The target is a DUF551 domain-containing protein from the Rhizobium/Agrobacterium group.

Target sequence: MTDITKAAKKLIDCVEFDMNGAGGKGGNGGLLSDTTLRAAHDLRVIMSREAVSAWKTMDTAPRNGTVIQAWHTVHKCPISILWNEQGHDFNGETLHWFERSYTTVWPEHVFSHWMPLPSQPMTKGGAA

Starting nanobody, numbered sequentially along the chain: QVQLVESGGGLVQPGGSLRLSCAASGFTVGDDDMTWVRQAPGKGPEWIATINYGGKIRYADSTKGRFTISRDNAKNTLYLQMTSLKPEDTALYYCARVYYDEELGIYRVYRGPGTQVTVSS

Folding the sequences together gives this model.
Amino acid sequence: MTDITKAAKKLIDCVEFDMNGAGGKGGNGGLLSDTTLRAAHDLRVIMSREAVSAWKTMDTAPRNGTVIQAWHTVHKCPISILWNEQGHDFNGETLHWFERSYTTVWPEHVFSHWMPLPSQPMTKGGAA
Amino acid sequence: QVQLVESGGGLVQPGGSLRLSCAASGFTVGDDDMTWVRQAPGKGPEWIATINYGGKIRYADSTKGRFTISRDNAKNTLYLQMTSLKPEDTALYYCARVYYDEELGIYRVYRGPGTQVTVSS
């Protein structure tokens, strides 16, 4: 469970308690309790932190054949690439960053950052 | 359109020799950088040799001294002469047309379907 999912669940639980109580007719009569306000602030902080890019500098990119997304600085777009250990010579320079099809080879300097490929889409019923 | 067709592969014993051919159409072999690349199962492609448009030749260390790249511009054909073959040379061998696309900042490797070389006793 991600940090944002945990914080959202906590906020929901707090709101439900304020409305309904827990077992003993407690709660807060539908008014927002201090606990609920804190949960809302905590979620806001986490959401602000999650807006920070997951992009990492290319010096940290895996050079083991794992497919990554890399940011092309001229075209301003992510490209799926992988490190081919054997490489290909171009005028005395061996280049290693290939597109998946192995038909396109990239000099490393055109990429500034990388990130892992996104997780596969979730199936219905698995998101909770 | 542009086509590359490799031939000359087969089964050969260690220490043997083979000559691969690559017939090109849709472009002139002598106007581009031409390469041989091989790919063993489960591995990425390995560059073997290049002959550039000006006739300068480079070899990968793994094949230097055993393999010879050449071209015949009149037949529009690229060749790879392989000698002293080893089991490690077993792979699908591709000829390829290579160029730098300045607009996109990329190197393109357009390869044919390949010809299988199997070195086994």

Every structure and binding outcome here is a computed prediction, and none has been measured.

The first mutant is V to Q at position 109, in the nanobody's CDR3. The valine rests against target F90 and forms a backbone hydrogen bond with target T103. Compared with the starting design, the predicted binding outcome is a loss. The mutant cannot be placed reliably on the target, but a polar amide is probably a poor partner for the F90 ring.

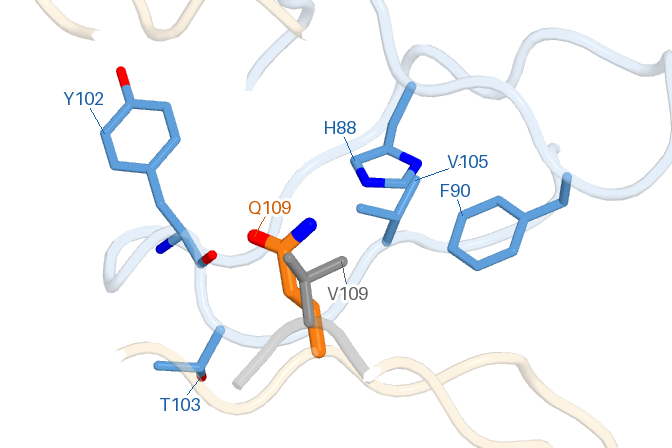
V to Q at position 109 near target H88, F90, Y102, T103 and V105, with the old side chain gray, the new one orange and target residues blue. These views use one predicted model apiece and draw its polar contacts as dashes; a bond that most other predictions lack is treated as absent in the text.

Next is L to Y at position 104, a CDR3 residue with a backbone hydrogen bond to target H75. This one is a drop, as it is expected to bind worse than the start. No dependable binding geometry emerges, and the original backbone contact does not explain why tyrosine should hurt.

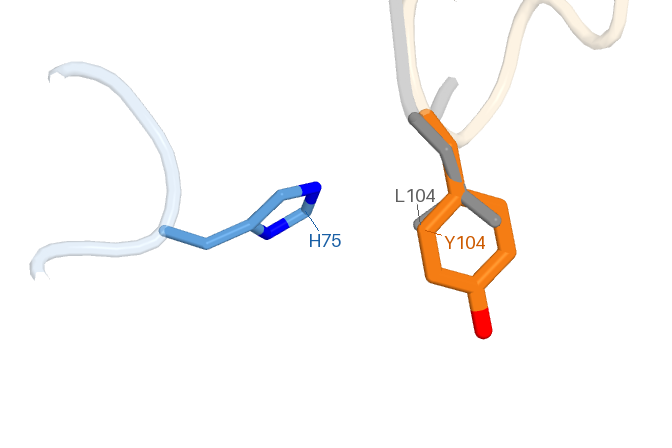
L to Y at position 104, beside target H75.

In CDR2, R to K at position 58 replaces an arginine that lies against target G92. For predicted binding, the replacement is detrimental. The mutant's placement is uncertain. Since lysine keeps the positive charge, arginine's longer reach or flat guanidinium group may be what matters.

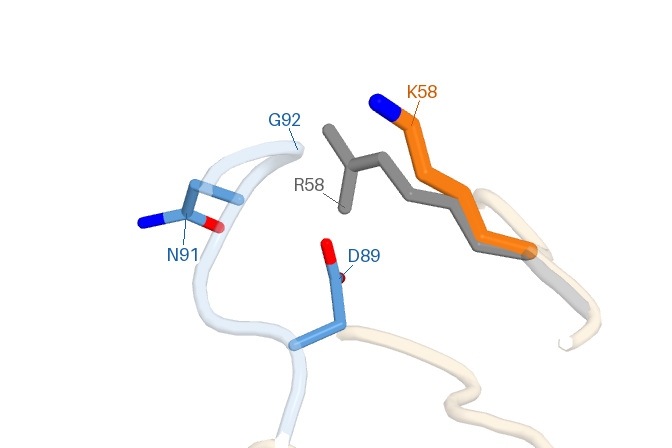
R to K at position 58, overlaid on the earlier design's pose, with target D89, N91 and G92.

L to S at position 104 puts a small polar side chain on the residue that hydrogen-bonds to target H75. Against the starting design, still the current lead, the computed outcome is a loss. Again there is no trustworthy complex to inspect. Leucine may help shape the loop, though the contacts do not establish that.

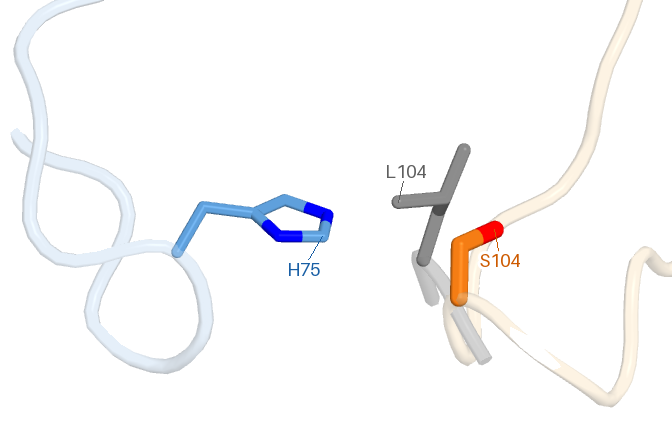
L to S at position 104, with target H75.

One residue along, G to L at position 105 replaces a glycine that only grazes target P107 and V110. This mutant is a keeper, predicted to bind far better, and it becomes the current lead. The leucine settles against target V74. The likely benefit is hydrophobic contact that glycine cannot supply, perhaps helped by a less flexible CDR3.

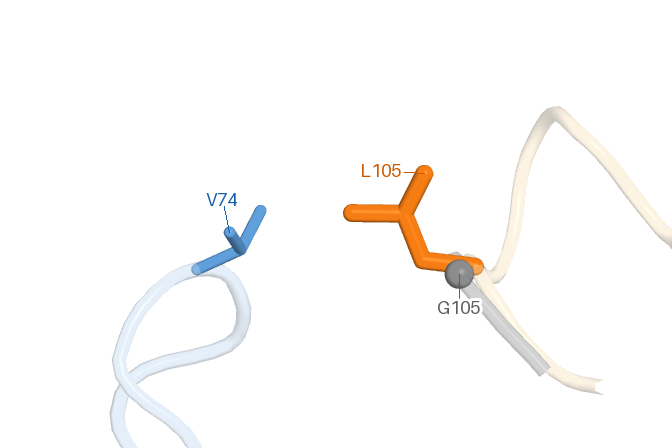
G to L at position 105, next to target V74.

With L105 carried forward, the next mutant is R to S at position 58. In the current lead, this arginine forms a salt bridge with target D89 as well as touching target G92. The replacement is strongly detrimental to modelled binding. No convincing bound arrangement is found, plausibly because a short, neutral serine provides neither the charge pairing nor the reach.

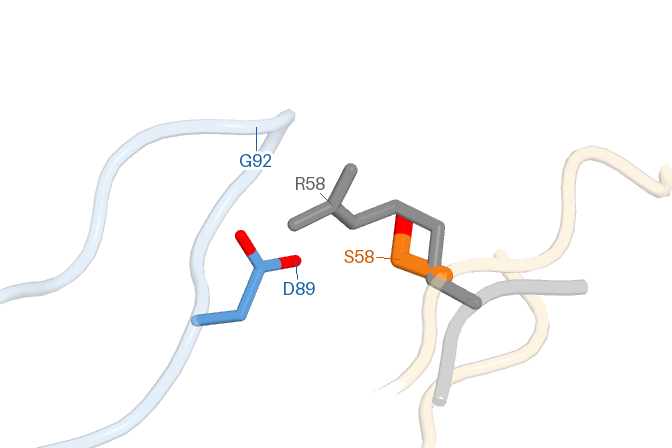
R to S at position 58, with target D89 and G92.

In CDR1, D to S at position 33 changes an aspartate that makes only marginal contact with target N91. Relative to the current lead, the predicted outcome is a large loss. Yet the serine hydrogen-bonds to N91, and binder T50 gains a hydrogen bond to target D89. These contacts do not explain the result, a reminder that extra hydrogen bonds need not make a better design.

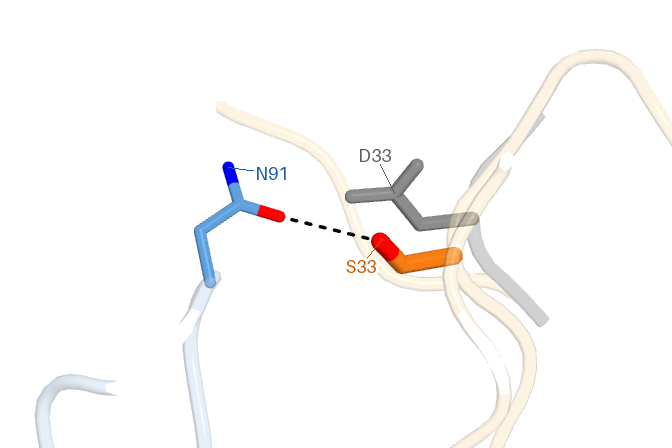
D to S at position 33, beside target N91.

V to G at position 98 removes a CDR3 side chain that sits against target F90. The mutant is a drop, with weaker binding expected. Glycine hardly reaches F90, and binder L105 loses its contact with target V74, although binder T50 gains a hydrogen bond to target D89. The valine probably both covers the aromatic ring and supports the rest of the loop.

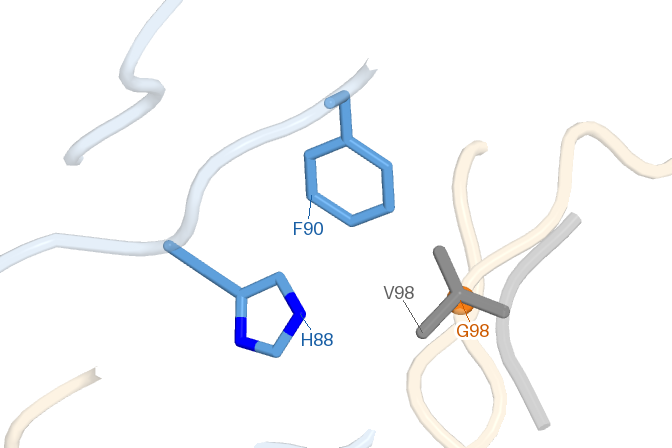
V to G at position 98, with target H88 and F90.

I to P at position 106 alters a CDR3 residue in contact with target T104 and W106. For computed binding, this is detrimental. Proline keeps both contacts, and binder V109 adds packing against target T103, so there is no obvious missing interaction. One possibility is that proline's constrained backbone sits poorly beside binder Y107, which pairs with the backbone of target V105.

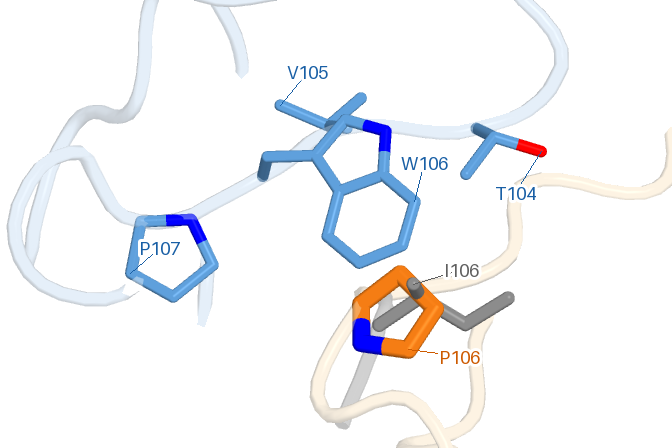
I to P at position 106, among target T104, V105, W106 and P107.

L to F at position 104 tries a nonpolar ring where leucine has its backbone hydrogen bond to target H75. The predicted outcome is a wash, so the current lead keeps leucine. Phenylalanine only brushes target H72, H75 and W106, and the hydrogen bond is absent. The ring seems to be tolerated without finding much surface to bury.

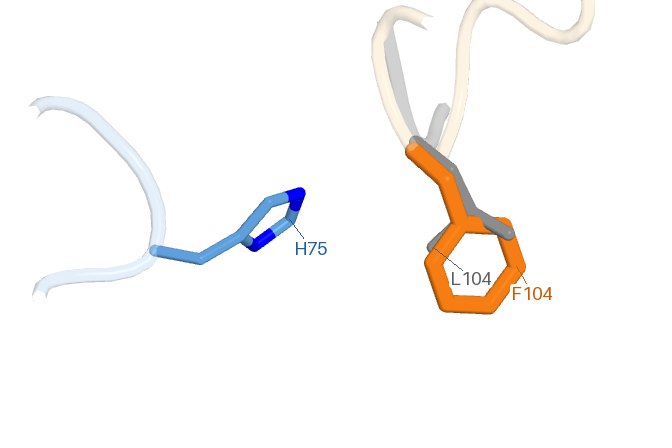
L to F at position 104, near target H75.

R to N at position 58 puts a neutral amide in place of the arginine that pairs with target D89 and touches target G92. This mutant is a drop, modelled as binding worse. Asparagine scarcely contacts either residue. Binder T50 gains a hydrogen bond to D89 and binder V109 gains packing with target T103, but these apparently cannot make up for the arginine's interactions.

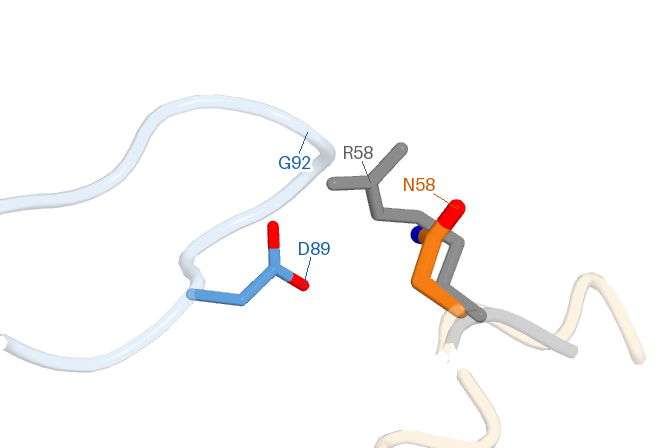
R to N at position 58, with target D89 and G92.

V to I at position 109 slightly enlarges the residue that touches target F90 and pairs with the backbone of target T103. For predicted binding, the replacement is beneficial, and this mutant becomes the current lead. Isoleucine retains both interactions and also fits against target H88, T103 and V105. It probably fills spare room while keeping the beta-branched shape that suits strand pairing.

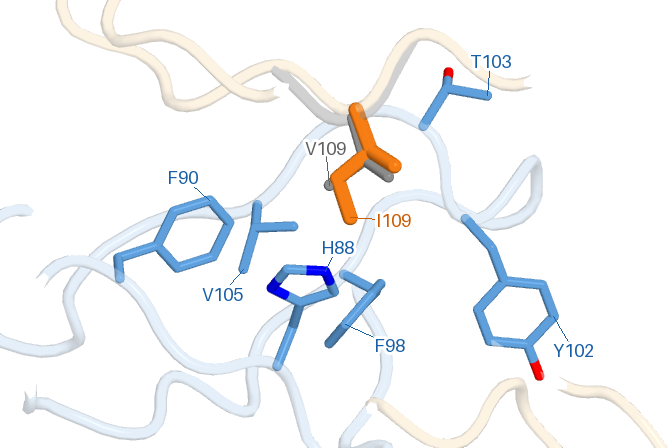
V to I at position 109, among target H88, F90, F98, Y102, T103 and V105.

I to Y at position 109 then puts an aromatic ring where isoleucine meets target H88, F90, T103 and V105. Against the current lead, the computed outcome is a large loss. The mutant has no reliable position on the target. A reasonable inference is that tyrosine is too bulky for the site, or that its hydroxyl, like the glutamine amide, is unwelcome there.

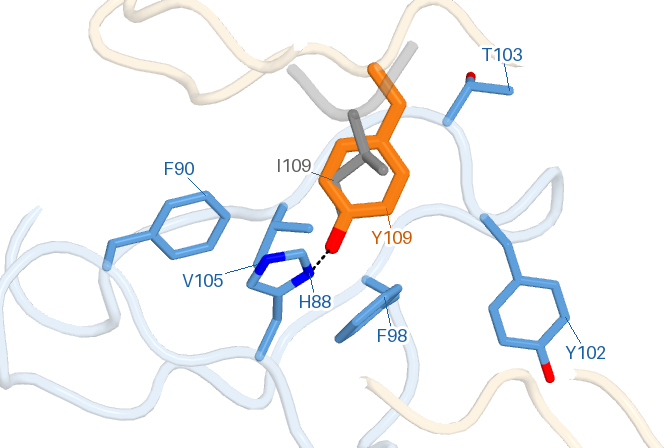
I to Y at position 109, among target H88, F90, F98, Y102, T103 and V105.

Back in CDR2, T to R at position 50 replaces a threonine that hydrogen-bonds to target D89 in the current lead. This is a drop, since it is predicted to bind worse. The arginine does form a salt bridge with D89, so the contact alone does not account for the loss. It may crowd or repel binder R58, which uses the same aspartate.

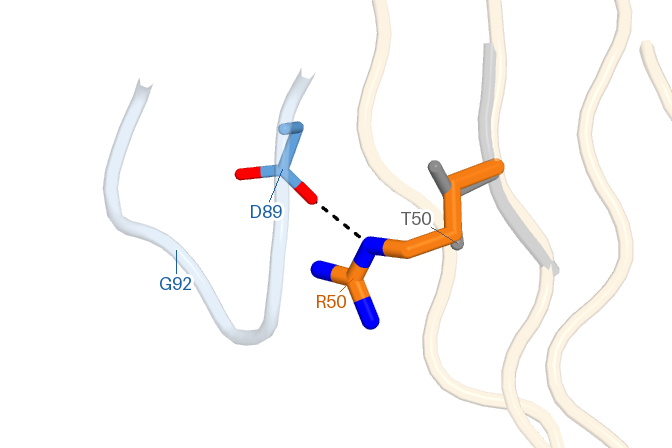
T to R at position 50, with target D89 and G92.

I to A at position 106 trims the side chain lying against target T104 and W106. For modelled binding, this is highly beneficial, and the mutant becomes the current lead. Alanine still touches W106, while binder R108 now lies against T104. Binder E103 gains a backbone hydrogen bond to target H75, and binder L104 switches its own from H75 to target H72. Binder T35 loses a hydrogen bond to target H88, and binder R58 loses contact with target G92. The smaller side chain probably lets CDR3 settle more favorably, without proline's backbone restriction.

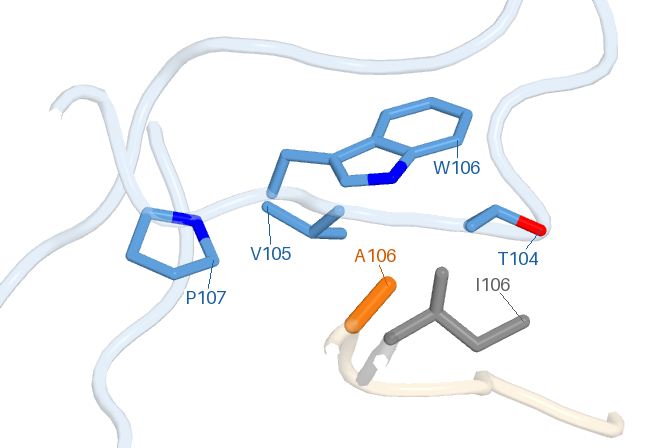
I to A at position 106, among target T104, V105, W106 and P107.

The best design of the series combines G to L at position 105, I to A at position 106 and V to I at position 109. It is predicted to bind far better than the start, and its interface is modelled with confidence.

Final sequence: QVQLVESGGGLVQPGGSLRLSCAASGFTVGDDDMTWVRQAPGKGPEWIATINYGGKIRYADSTKGRFTISRDNAKNTLYLQMTSLKPEDTALYYCARVYYDEELLAYRIYRGPGTQVTVSS

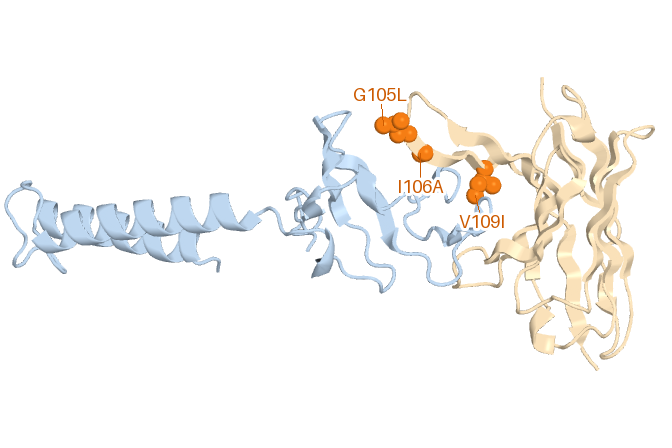
The final complex, with the target pale blue, the binder pale orange and side chains that differ from the start as orange spheres.

Overall, the predictions favor a CDR3 that runs along a target strand, with binder Y107 and I109 pairing with the backbones of target V105 and T103. Binder V98 and Y107 cover target F90. Position 105 does well with a hydrophobic side chain that reaches target V74, position 106 with a small alanine, and position 109 with a branched aliphatic residue, isoleucine being the best tried. At position 104, leucine and phenylalanine fare about equally.

Outside CDR3, the favored design keeps binder D33 and T50, along with R58 for its salt bridge to target D89. Binder T35 and framework residues P45, E46 and W47 together contact target N84, Q86, H88, D89 and Y102, although no replacements were tried there.

The predictions argue against glycine at binder position 98, serine or tyrosine at 104, proline at 106, glutamine or tyrosine at 109, and even the conservative lysine at 58. They also disfavor serine at 33 and arginine at 50, however attractive the new polar contacts look.